An aspartate in a loop between a helix and a strand stood out at this site on the target, a YCII-related domain-containing protein from Alphaproteobacteria. The starting antibody Fv surrounded it with salt bridges, hydrogen bonds and a tyrosine ring.

Target sequence: MAKFVLTFEDARQPNSPEAGQQQMSDYRDWLAGLGDMLVMRQLVSPQTRVVTDQGVRDAGPGGIMGFLKIEAENMEAAIAFAQQWPFLAMGTMRVAEAMDVPT

Starting Fv: VH: QVQLVQSGAEVKKPGSSVKVSCKASGYTLDMNRANWVRQAPGQGLEWMGRVNSDVDLEDYAEKFKKRVTITADKSTSTAYMELSSLRSEDTAVYYCARYAKGSPALAYWGQGTLVTVSS VL: EIVLTQSPDFQSVTPKEKVTITCSANSALYNLYWYQQKPDQSPKLWVHGTSNLESGVPSRFSGSGSGTDFTLTINSLEAEDAATYYCHHTQKLPLTFGGGTKVEIK

Folding the sequences together gives this model.
Amino acid sequence: MAKFVLTFEDARQPNSPEAGQQQMSDYRDWLAGLGDMLVMRQLVSPQTRVVTDQGVRDAGPGGIMGFLKIEAENMEAAIAFAQQWPFLAMGTMRVAEAMDVPT
Amino acid sequence: QVQLVQSGAEVKKPGSSVKVSCKASGYTLDMNRANWVRQAPGQGLEWMGRVNSDVDLEDYAEKFKKRVTITADKSTSTAYMELSSLRSEDTAVYYCARYAKGSPALAYWGQGTLVTVSS
Amino acid sequence: EIVLTQSPDFQSVTPKEKVTITCSANSALYNLYWYQQKPDQSPKLWVHGTSNLESGVPSRFSGSGSGTDFTLTINSLEAEDAATYYCHHTQKLPLTFGGGTKVEIK
């Protein structure tokens, strides 16, 4: 088993309270499918700021919307779960294997 | 070796509550992540709800949402299911179930607790 | 809610004959799980991820399917296979089970 970080990016904001409730429902259904794979979860506010040596700007469409940490057999298993994310038509998920921090 | 050991059978009157416990014994799993499933006599399996206290999630089937509370106590490796406002149709065997490590599959099941609701 | 419909509800089958159990979902599933339950026992996870047999499950069992239609097969029924089999999904809340298929030895 290995651990993976899944970041949710670029998801479009819902156009109505009903669409927002449906998105949260779909997200909870997807989380339920992880079972014991789910290690950590966090949603963030839709506003992402980008900081470089040139200054601070809004990320625009590339904003971070949240992340998970999951436990999976390998990268292929983590990707298979990521492919079930209900918002791939309107957002992007990055999948990266977690590393131990060097001492 | 994971074993889930549930509390013993109970006989209850309509309108009362029942709280069933489920203790994990074994090396690698705790009950912070527990599911509860019931089975009425001669009937199929019915998922009631689950808790994942490590990520502050709890989810209940709509049928039970107002009457069931699922909790976990990490210090004792014990999960609980409390069902209130009992009716005769709540007569069933209640199972706790635990995911296999790193999986959505329910691999570990308690022995079941018969709850009989009668007047 | 995802509804799982199993067929048949009941089979009485001659030893060594083939058993086929179907599970149909009202919406597409990525994976399906199968459980075996004997009288007065807890369910046992039997097949995970549609086709992967759990440790200790005899090779005469196989799982298959995709989309909305899934099958559990016993190629040559043995006496110890008499049980009720349930399909299960974990894709959407609530995490429902099929109604069960009881298999008996004729």

Every structure was predicted, and every binding outcome was computed from those structures rather than measured. HC and LC mark the binder's heavy and light chains, and numbering runs sequentially along each chain.

The aspartate, target D36, met HC R33, R98, Y99, G102 and S103. CDR-H2 lay against target L38, M40 and R41, while CDR-L3 reached the helix bearing target D29, A32 and G33. Each variant was made from and compared with the reference, the best design so far.

## Variant 1: HC K101Y

The HC K101Y change hurt predicted binding badly. In CDR-H3, the lysine had only grazed target M1, D36 and E71, yet the tyrosine variant could not be placed reliably. A positive charge near those acidic residues may have mattered, or the ring may have been too bulky.

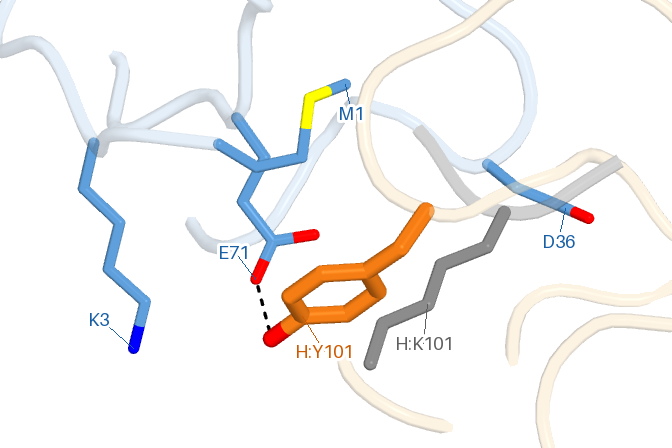
HC K101Y is shown near target M1, K3, D36 and E71, with the old side chain gray, the new one orange and target residues blue. Only one of the repeated predictions is pictured each time, with dashes for its possible hydrogen bonds; the text counts only contacts that most of the models share.

## Variant 2: LC T50V

With the reference as the baseline, LC T50V left predicted affinity about level. Neither threonine nor the similarly sized valine made lasting contact with the target from this CDR-L2 position, and threonine stayed.

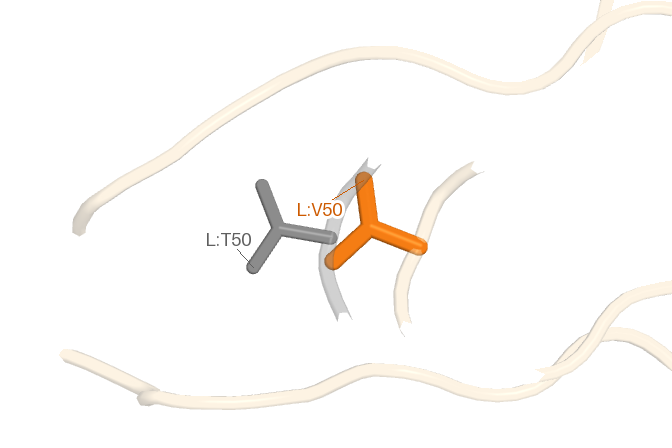
LC T50V is shown, with no target residue close enough to draw.

## Variant 3: HC R50V

HC R50V yielded a binder expected to grip the target less firmly than the reference. The CDR-H2 arginine had brushed target L31 and A32, and valine gave no dependable binding geometry. Such light contacts hardly explained the loss, though the long side chain may have supported neighbouring loops.

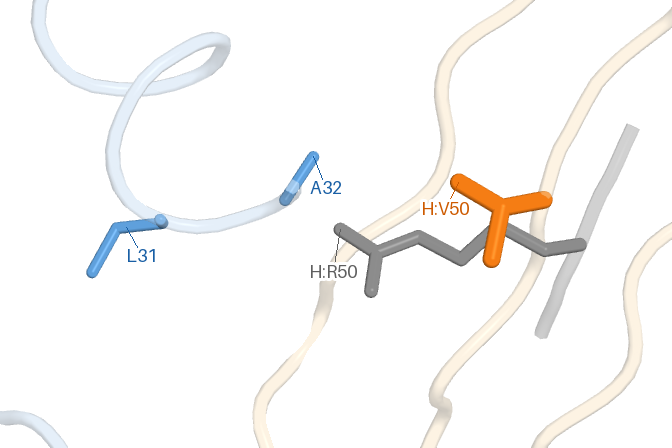
HC R50V is shown beside target L31 and A32.

## Variant 4: HC S103H

On HC S103H, modelled binding went down sharply. The CDR-H3 serine had shared a backbone-to-backbone hydrogen bond with target D36, whereas the histidine variant found no convincing fit. So close a main-chain approach probably left little room for a ring.

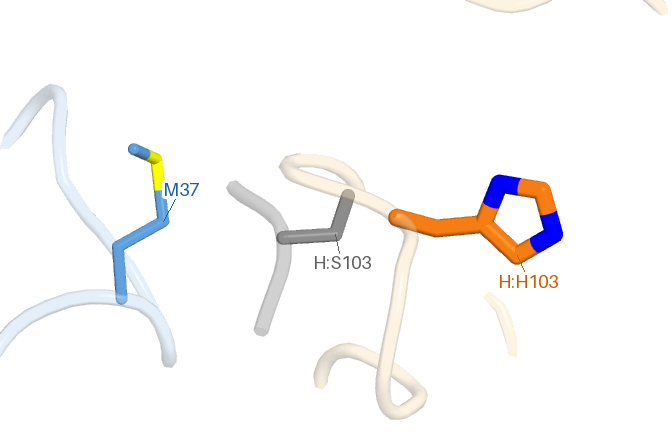
HC S103H is overlaid on the earlier design's pose, beside target M37.

## Variant 5: HC R33K

Versus the reference, HC R33K was predicted to bind better. The CDR-H1 arginine had formed a salt bridge with target D36 and hydrogen bonds to the backbone of target D36 and L38. Lysine kept these and also rested against the aspartate, suggesting that its compact ammonium group fitted the loop better than a broad guanidinium. This variant became the reference.

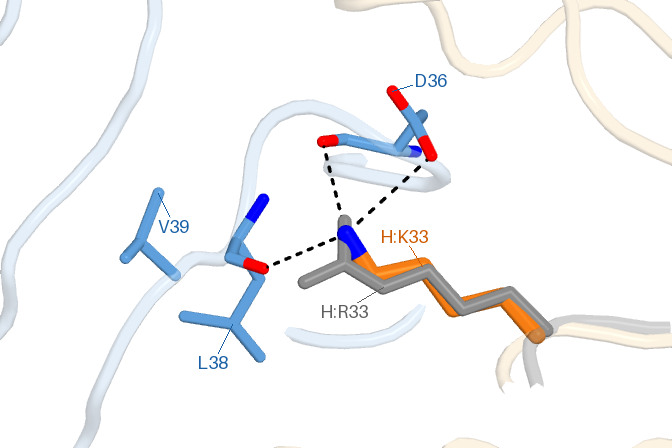
HC R33K is shown with target D36, L38 and V39.

## Variant 6: HC D54Q

Computed affinity following HC D54Q turned out essentially unchanged. The CDR-H2 aspartate had no stable partner on the target, while glutamine hydrogen-bonded to the backbone of target V39. A salt bridge between HC K101 and target E71 disappeared, perhaps cancelling the gain. The replacement was not kept.

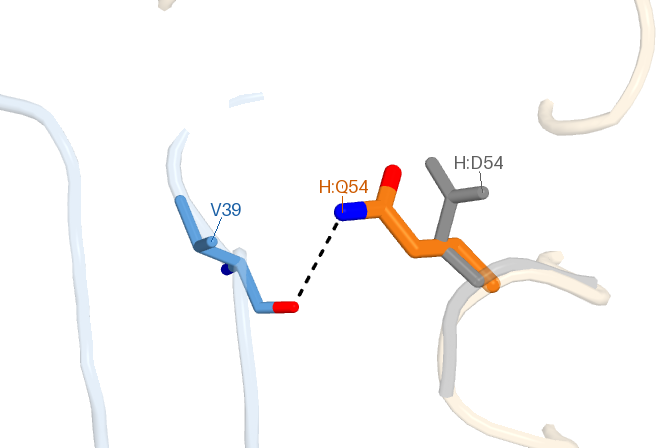
HC D54Q is shown next to target V39.

## Variant 7: HC L57Y

The HC L57Y change weakened predicted binding. Leucine had leaned on target R41 from CDR-H2. Tyrosine reached target L31 as well, and HC R50 settled against target A32, but the backbone hydrogen bond from HC D56 to target R41 was lost. The added packing apparently did not make up for it.

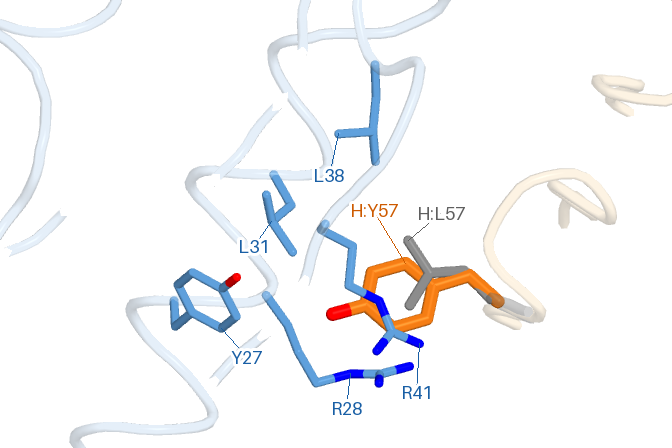
HC L57Y is shown among target Y27, R28, L31, L38 and R41.

## Variant 8: HC Y99K

Taking the reference as the baseline, HC Y99K lowered predicted affinity greatly. The CDR-H3 tyrosine had covered target G35 and D36, and with lysine the binding arrangement became uncertain. Glycine leaves the backbone exposed, which probably suited a flat ring better than another positive charge, even beside an aspartate.

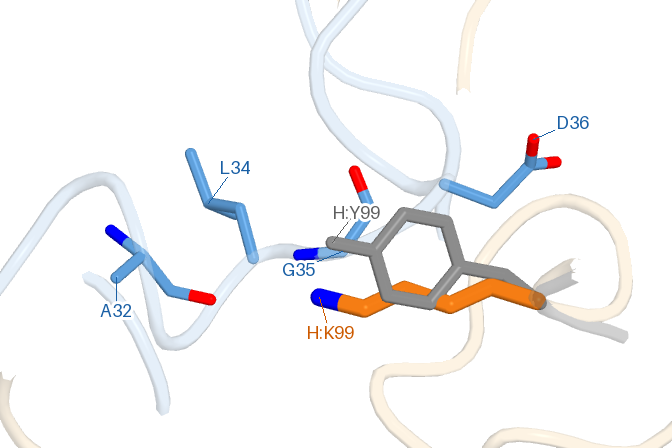
HC Y99K is overlaid on the earlier design's pose, with target A32, L34, G35 and D36.

## Variant 9: HC Y99W

HC Y99W yielded a binder modelled to hold the target about as firmly as the reference. Tryptophan lay over target G35 and D36 just as tyrosine had, suggesting that an aromatic face mattered more than the particular ring. Tyrosine was retained.

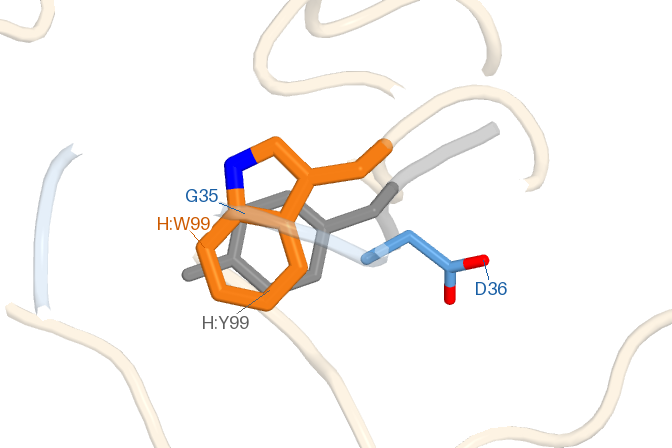
HC Y99W is shown against target G35 and D36.

## Variant 10: LC L95W

With LC L95W, predicted binding went up. The CDR-L3 leucine had scarcely reached target A32, whereas tryptophan packed against it. New packing also appeared between HC R50 and target A32, HC L57 and target L31, and HC P104 and target M37, although LC T90 lost its main-chain hydrogen bond with target G33.

The large indole plausibly filled space beside the small alanine and helped seat both chains against the helix. This variant, carrying HC R33K + LC L95W, became the reference.

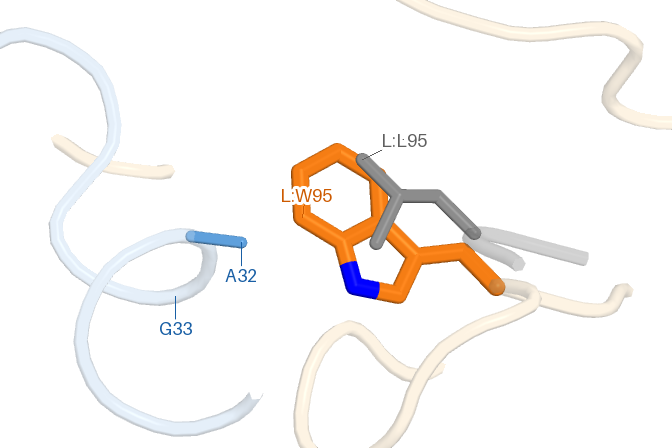
LC L95W is shown beside target A32 and G33.

## Variant 11: LC Y30H

Against the new reference, LC Y30H was predicted to bind about equally well. Either ring rested on target Q84 from CDR-L1. HC P104 lost its packing with target M37 at no evident cost, and the reference stood.

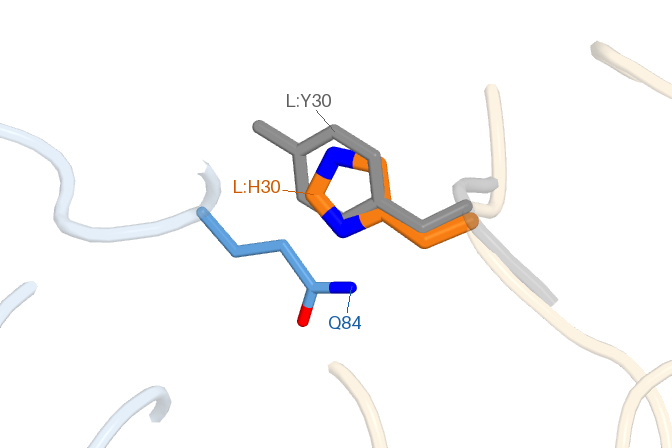
LC Y30H is shown with target Q84.

## Variant 12: HC L57F

Expected affinity after HC L57F came out much the same. Leucine had contacted target L31 and R41, and phenylalanine added target R28 and A32 without benefit. Tyrosine's earlier setback may therefore have come from its hydroxyl, although that variant also lacked LC W95. Leucine stayed.

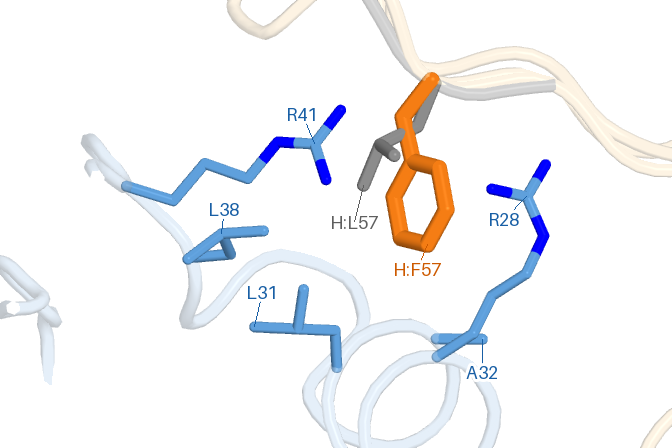
HC L57F is shown among target R28, L31, A32, L38 and R41.

## Variant 13: LC L93M

The LC L93M change was roughly neutral for computed binding. In CDR-L3, methionine preserved leucine's backbone hydrogen bond to target D29 and its contact with target A32, and added packing against target R28 and D29. HC L57 meanwhile lost its contact with target L31, a possible trade-off. The replacement was not carried forward.

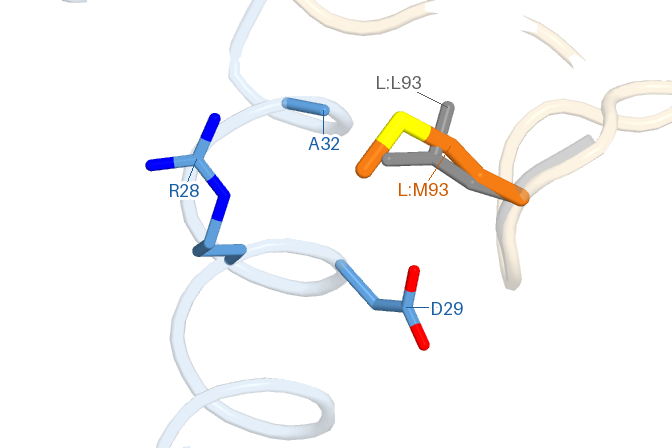
LC L93M is shown with target R28, D29 and A32.

## Variant 14: HC N52D

Relative to the reference, HC N52D raised predicted affinity. Asparagine and aspartate alike only skimmed target G35 and L38 from CDR-H2. The difference appeared at HC K33, which lost its salt bridge with target D36 and recovered a hydrogen bond to the backbone of target L38 that had lapsed in the reference.

The new carboxylate may have repositioned the lysine, but the contacts alone did not explain the gain. The replacement joined the reference.

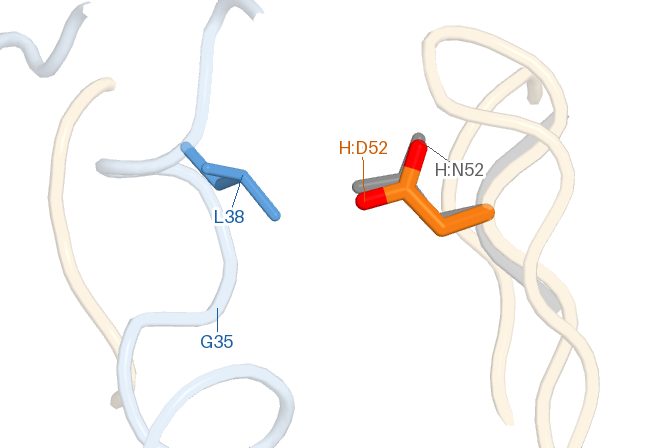
HC N52D is shown near target G35 and L38.

## Variant 15: LC N52K

For LC N52K, modelled binding stayed about where it was. Neither side chain engaged the target consistently from CDR-L2, so the added charge had no obvious partner. Packing between HC P104 and target M37 dropped out, and asparagine was retained.

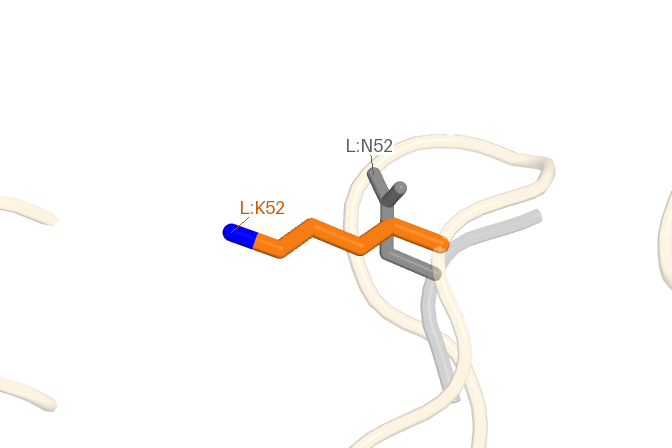
LC N52K is shown, with no target residue near enough to include.

## Variant 16: LC Y30H

Versus the reference, which now included HC N52D, LC Y30H was again predicted to bind about as well. Histidine took over tyrosine's packing against target Q84, this time with no changes elsewhere. It was not kept.

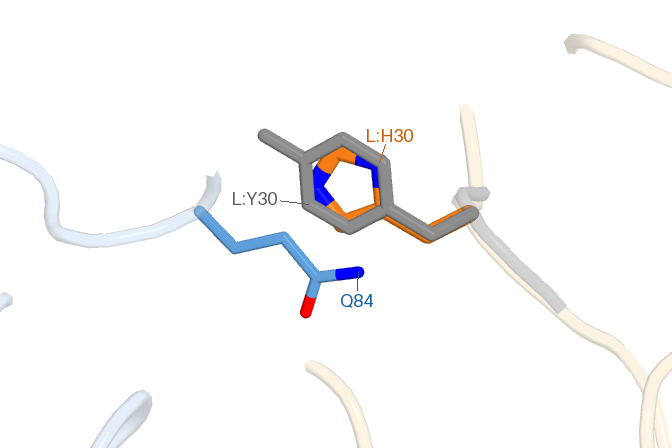
LC Y30H is shown beside target Q84.

## Final design

The best design carried HC R33K + HC N52D + LC L95W and was predicted to bind far better than the start. Confidence in its modelled interface was moderate.

Final Fv: VH: QVQLVQSGAEVKKPGSSVKVSCKASGYTLDMNKANWVRQAPGQGLEWMGRVDSDVDLEDYAEKFKKRVTITADKSTSTAYMELSSLRSEDTAVYYCARYAKGSPALAYWGQGTLVTVSS VL: EIVLTQSPDFQSVTPKEKVTITCSANSALYNLYWYQQKPDQSPKLWVHGTSNLESGVPSRFSGSGSGTDFTLTINSLEAEDAATYYCHHTQKLPWTFGGGTKVEIK

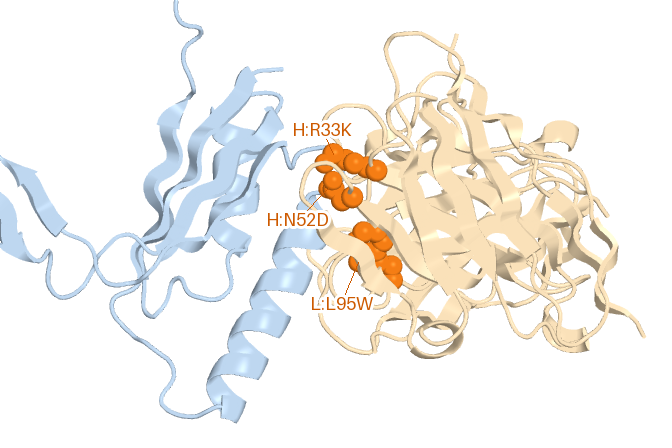
The whole final complex is shown with the target pale blue, the binder pale orange and side chains that differ from the start as orange spheres.

## What the predictions favoured

Around the loop holding target D36, the predictions favoured lysine at HC 33, aspartate at HC 52 and an aromatic ring at HC 99. HC R98 supplied a salt bridge, and the small HC G102 and S103 supplied backbone hydrogen bonds, though of these only the serine was varied.

On the target helix, they favoured tryptophan at LC 95 and arginine at HC 50 against target A32, with leucine or methionine at LC 93. The final model also paired the untested HC D59 with target R28. Along the strand, HC V55 and D56 held target R41 through their backbones, and HC 57 did best with a nonpolar leucine or phenylalanine.

The replacements to avoid, by these predictions, were tyrosine at HC 101 or HC 57, histidine at HC 103, lysine at HC 99 and valine at HC 50. Those tried in CDR-L1 and CDR-L2 made little difference, and extra contacts alone did not reliably improve predicted binding.